# Swapping side chains on a minibinder against a Candida cell wall protein

The surface covered by this binder was a patch of short strands and loops, with hydrophobic side chains lying beside an acidic turn and exposed backbone. It belongs to the target, a Candida protein known as hyphally-regulated cell wall protein N-terminal domain-containing protein.

Target sequence, possibly a single domain: MQLFQYISIIAFAAQTLAAKTRYQFFAKSEYDEINGHGLTFLPEGDAIDYFFVQNDGSTPASILTYNDEQQEFYFQVTPNLKLGLTKGGDILSLSLGTPLKADIGEDGIVTFDGSDKLHAVSHLHISNTGDNYAVIVGNFKGGFPFTIEAKEYTK

Starting minibinder, 92 residues: SMTPQELIQKLRTLLDIAKFLLEEKAIAGFSPKKKRMVLKNFYDDIKKTSDELGKRGDYEGNEEIKQLFSDMKEILKEIQKKIKKLKEEENQ

At the outset, the binder's first helix ran from the target's Arg22 and Ile63, past Phe75 and Val77, to the turn around Asp46. Its second helix touched target Thr78 and Leu81. Each trial made one or two swaps in the parent sequence, the best design up to that point, and was compared with it. All structures and outcomes here were computed, not measured, and real binding may differ.

Trial 1. Swapping alanine 26 to phenylalanine lowered predicted affinity. The alanine, in a binder loop, had only grazed target Leu3. With phenylalanine the binder could not be placed reliably, so no contacts were available to explain the loss.

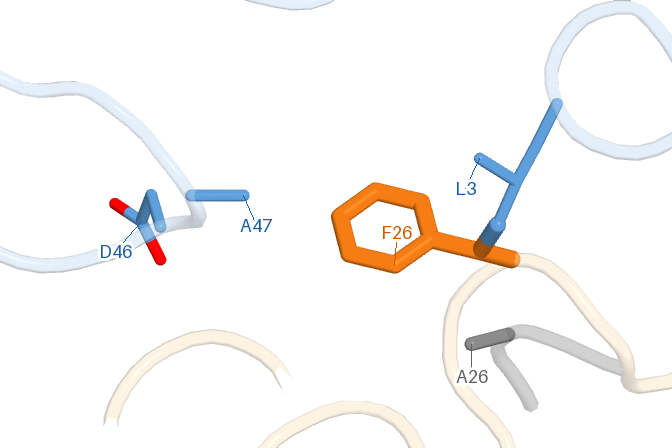
Alanine 26 to phenylalanine near target Leu3, Asp46 and Ala47, with the old side chain gray, the new one orange and target residues blue. Each close-up shows one of several predicted models, with close polar atoms joined by dashes; the discussion ignores those that don't recur across predictions.

Trial 2. Changing lysine 10 to isoleucine made predicted affinity much higher. Both side chains lay against target Phe75 and Val77 from the first helix, but isoleucine probably suited that greasy patch better because it brought no charge. Nearby, binder Thr13 gained contact with target Leu83, while binder Gln5 lost a hydrogen bond to the backbone of target Pro60. The swap was carried forward.

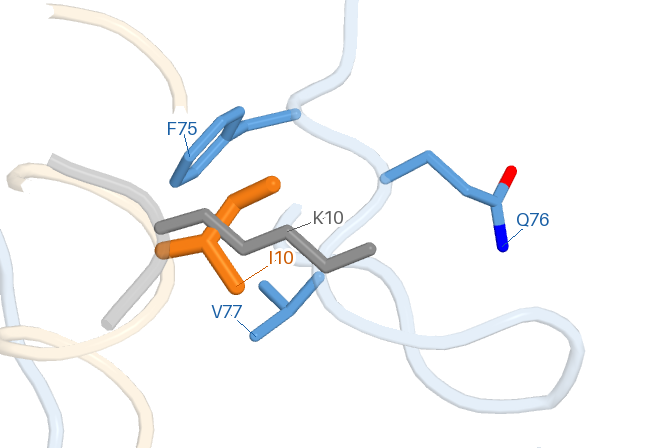
Lysine 10 to isoleucine beside target Phe75, Gln76 and Val77.

Trial 3. Taking phenylalanine 42 to methionine left predicted affinity about the same. On the second helix, the ring had merely brushed target Ile10 and Leu81, and methionine found no lasting partner. There was apparently little to lose here in this parent sequence, which was retained.

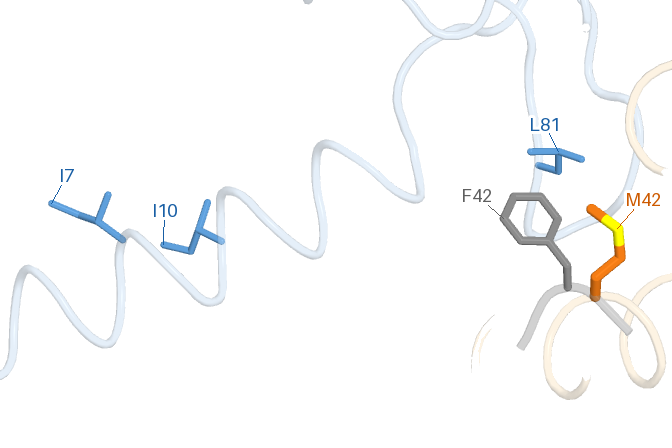
Phenylalanine 42 to methionine near target Ile7, Ile10 and Leu81.

Trial 4. Two swaps, glutamine 5 to phenylalanine and isoleucine 27 to histidine, gave higher predicted affinity. Neither old residue had held a steady contact. Now binder Phe5 rested on target Pro60, Ala61 and Ser62, and His27 in the binder loop met target Phe4. Either ring could have helped by covering more surface, and both entered the parent sequence.

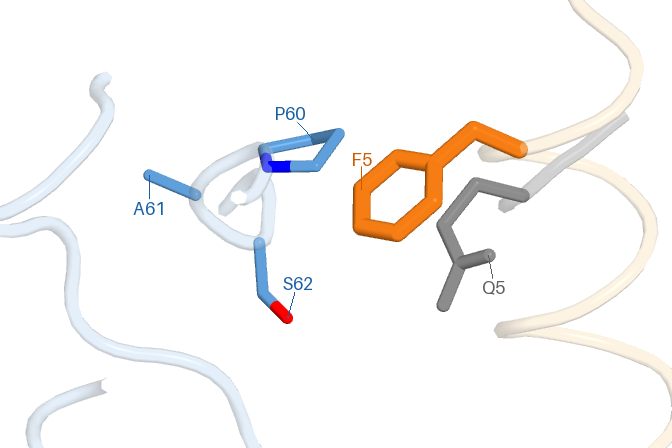
Glutamine 5 to phenylalanine beside target Pro60, Ala61 and Ser62.

Trial 5. With glutamate 6 to alanine and alanine 28 to valine, predicted affinity fell. Binder Glu6 had formed a salt bridge with target Arg22 and leaned on Ile63 and Tyr153, and alanine kept none of this. The valine only skimmed target Phe4. The lost charge pair was a plausible cause, though the swaps were not separated.

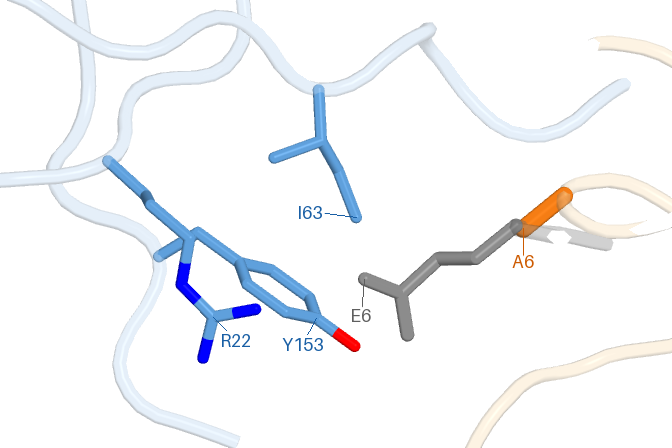
Glutamate 6 to alanine with target Arg22, Ile63 and Tyr153.

Trial 6. Combining glutamine 9 to valine with phenylalanine 20 to proline sent predicted affinity far lower. Binder Gln9 had hydrogen-bonded to target Ser62 and the Ile63 backbone, while binder Phe20 covered target Leu3 and Asp46. The variant had no dependable binding arrangement. Valine's side chain cannot form those bonds, and proline tends to disrupt helices, so either could have been responsible.

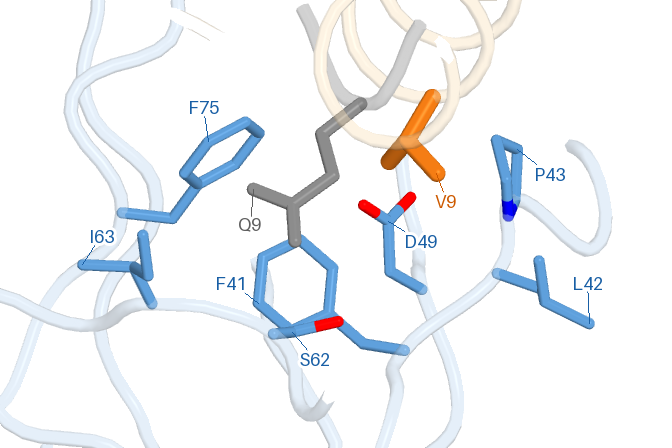
Glutamine 9 to valine among target residues including Phe41, Ser62 and Ile63.

Trial 7. Threonine 13 to lysine, together with histidine 27 to methionine, lowered predicted affinity. Lysine replaced threonine's hydrogen bond to target Asp49 with a salt bridge, but methionine lost touch with target Phe4. The binder also shifted, and its Gln9 lost the bond to target Ser62. The new charge pair apparently did not make up for these changes.

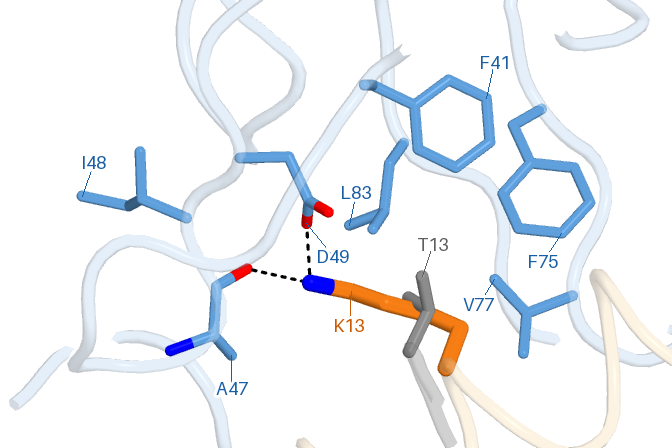
Threonine 13 to lysine near target Ala47, Asp49, Phe75 and Val77.

Trial 8. After a swap of phenylalanine 20 to leucine, predicted affinity was lower. Leucine touched the same target residues, Leu3 and Asp46, so the contacts did not explain the result. A broad, flat ring may simply have covered this spot better.

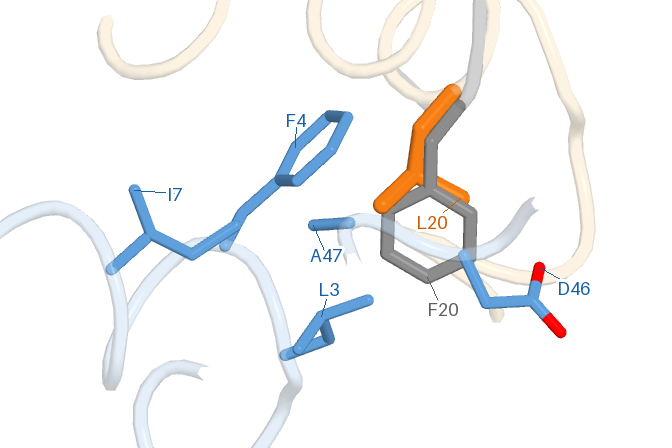
Phenylalanine 20 to leucine near target Leu3, Phe4 and Asp46.

Trial 9. Pairing lysine 25 to arginine with phenylalanine 30 to histidine left predicted affinity essentially unchanged. In the binder loop, arginine preserved the salt bridge to target Asp46, while histidine gave up the contact with target Phe4. That contact seemed dispensable, at least in this pairing. Neither swap was kept.

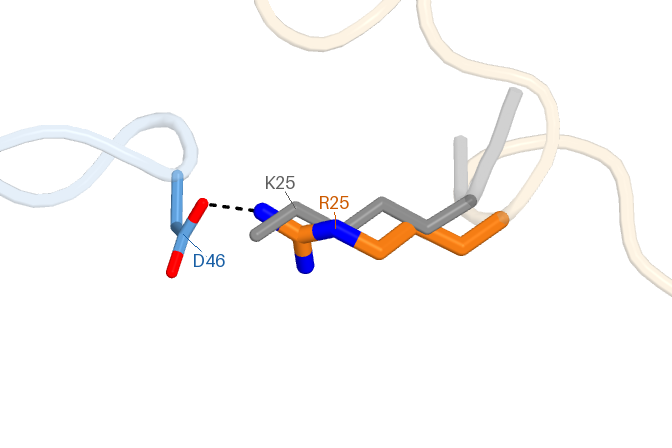
Lysine 25 to arginine beside target Asp46.

Trial 10. Changing alanine 28 to leucine reduced predicted affinity. The loop alanine had lightly touched target Gln2, and leucine made no consistent contact. On the first helix, contacts with target Leu42, Asp49 and Leu81 were lost while others appeared, so any cause was probably indirect.

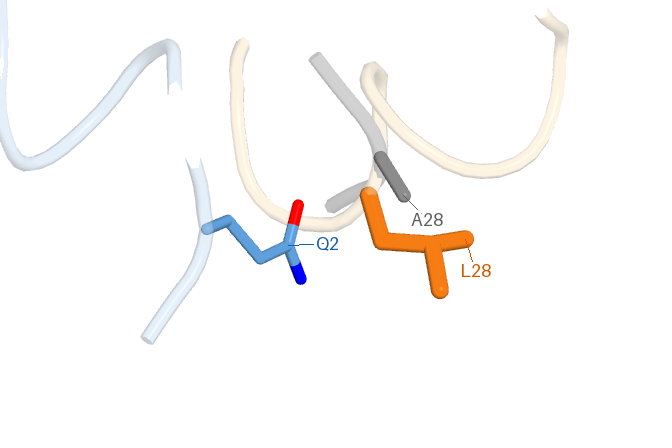
Alanine 28 to leucine near target Gln2, with the old binder overlaid on the new pose.

Trial 11. The swaps isoleucine 10 to proline and phenylalanine 20 to isoleucine made predicted affinity much lower. The new residues still reached target Phe75 and Asp46, respectively. However, binder Asp16 lost its hydrogen bond to target Gly45, and binder Lys25 its salt bridge. Proline may have distorted the first helix, and removing the ring may have added to the cost.

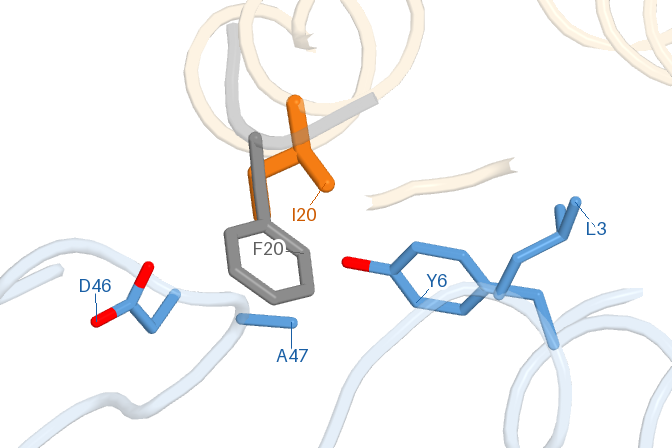
Phenylalanine 20 to isoleucine with target Leu3, Tyr6, Asp46 and Ala47.

Trial 12. A single swap, aspartate 45 to serine, lowered predicted affinity sharply. From the second helix, aspartate had hydrogen-bonded to target Thr78 and Asn80 and nestled against both. Serine scarcely reached Thr78. It was probably too short to replace a carboxylate that tied this helix to the target.

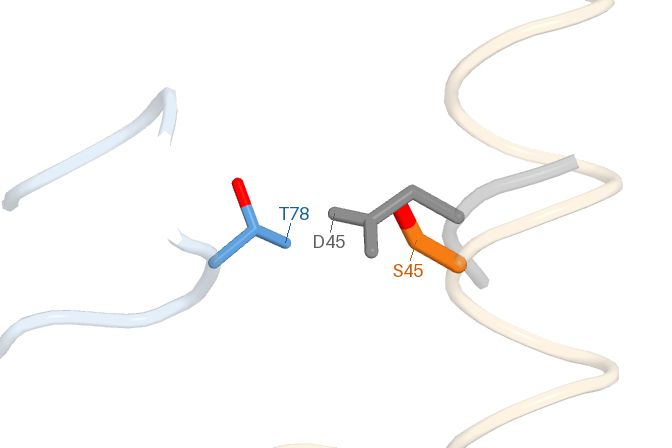
Aspartate 45 to serine near target Thr78, with the old binder overlaid on the new pose.

Trial 13. Going from glutamate 23 to glutamine made no clear difference to predicted affinity. It replaced a negative charge near target Asp46 with a hydrogen bond to that residue. Binder Asp16, however, lost its bond to the backbone of target Gly45, perhaps cancelling the benefit. The parent sequence stayed as it was.

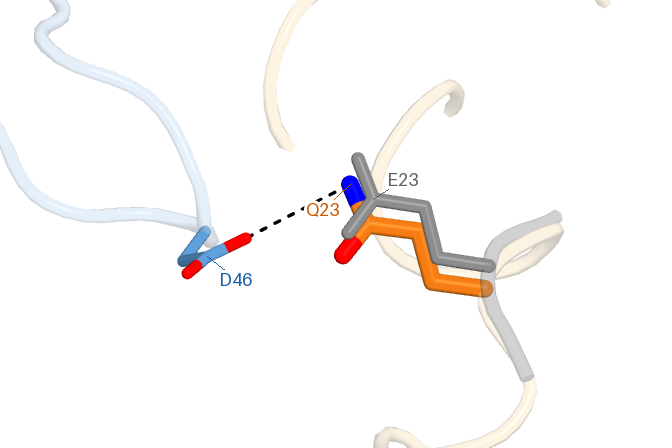
Glutamate 23 to glutamine beside target Asp46.

Trial 14. With threonine 13 to asparagine and aspartate 45 to glutamate, predicted affinity came out lower. Asparagine kept the hydrogen bond to target Asp49 and still met Phe75 and Val77. Glutamate touched target Thr78 but bonded to neither it nor Asn80. This suggested that binder position 45 needed the fit of aspartate as well as its charge, though asparagine may also have contributed.

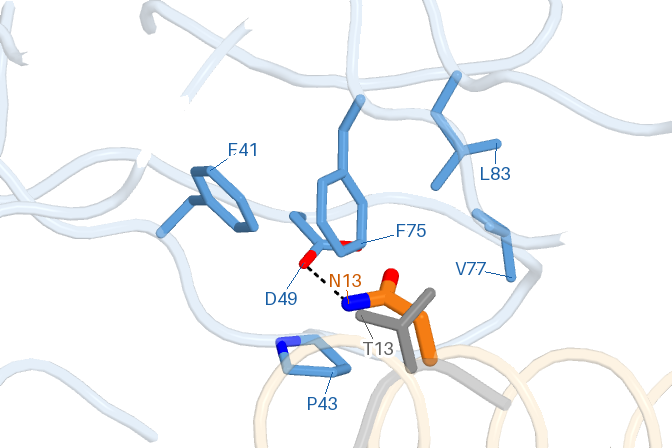
Threonine 13 to asparagine near target Asp49, Phe75 and Val77.

Trial 15. Swapping phenylalanine 42 to leucine gave far lower predicted affinity. In this parent sequence the ring sat against target Ile7. Leucine held no stable contact, and binder Lys25 lost its salt bridge to target Asp46. Methionine had been tolerated in trial 3, when the ring was barely engaged, so the position may have become more important after trial 4.

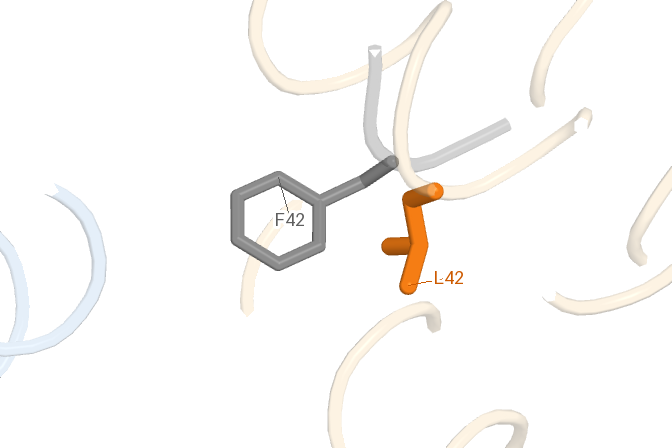
Phenylalanine 42 to leucine, with the old binder overlaid on the new pose and no target residue close enough to draw.

Trial 16. Glutamine 9 to glutamate plus aspartate 45 to serine brought a steep fall in predicted affinity. Glutamate kept the bond to target Ser62 but lost the one to the Ile63 backbone, possibly for lack of an amide donor. Serine again lost the bonds to target Thr78 and Asn80. Since that swap alone had caused a large drop, glutamate's share was unclear.

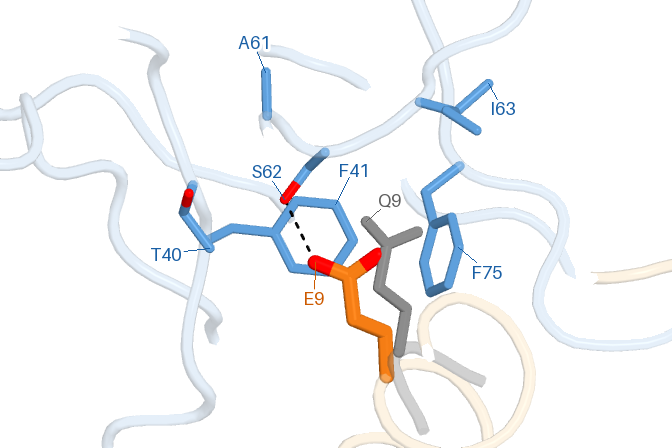
Glutamine 9 to glutamate near target Phe41, Ser62 and Ile63.

Trial 17. Together, glutamate 6 to glutamine and aspartate 16 to tyrosine lowered predicted affinity. Neutral glutamine lost the salt bridge to target Arg22. Tyrosine spread over target Pro43, Glu44 and Ile48 and kept the bond to the Gly45 backbone, but dropped the one to Ala47. Either polar loss might have outweighed the added coverage.

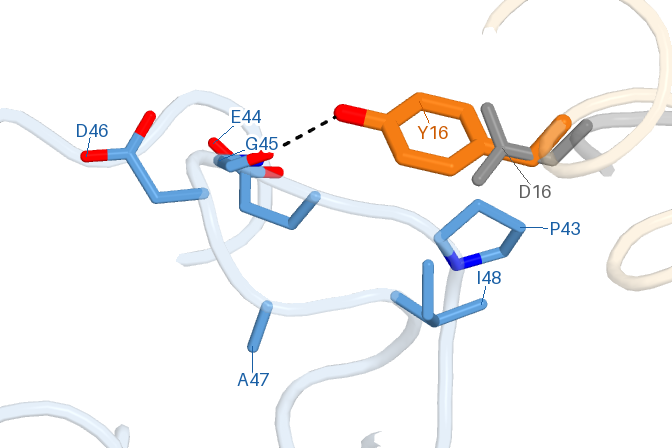
Aspartate 16 to tyrosine along target residues Pro43 to Ile48.

The best design overall came from trial 4 and carried lysine 10 to isoleucine, glutamine 5 to phenylalanine and isoleucine 27 to histidine. Its predicted affinity was much higher than that of the starting design, and its interface was modelled with confidence.

Final sequence: SMTPFELIQILRTLLDIAKFLLEEKAHAGFSPKKKRMVLKNFYDDIKKTSDELGKRGDYEGNEEIKQLFSDMKEILKEIQKKIKKLKEEENQ

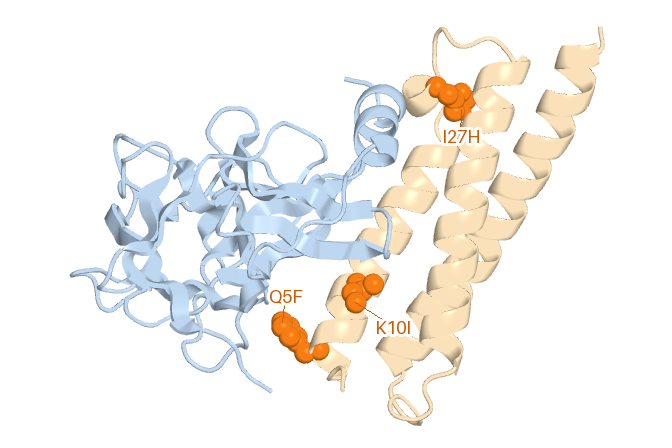
The final complex, with the target pale blue, the binder pale orange and side chains that differ from the start as orange spheres.

The predictions favored a first helix that mixed hydrophobic and polar contacts. The clearest gain came from isoleucine at binder position 10, against target Phe75, and an aromatic ring was preferred to leucine at position 20. Binder Phe5 and His27 helped as a pair, reaching target Pro60 and Phe4. Paired swaps also suggested keeping an acid at binder position 6 for target Arg22, an amide at 9 for target Ser62 and Ile63, threonine at 13 for target Asp49, and aspartate at 16 for the backbone of the target's acidic turn.

On the second helix, the predictions strongly favored Asp45 for its bonds to target Thr78 and Asn80 and, in the final design, Phe42 against target Ile7. They argued against changing the length of the side chain at binder position 45, adding bulk at loop positions 26 and 28 and, on the evidence of paired swaps, putting proline in the first helix.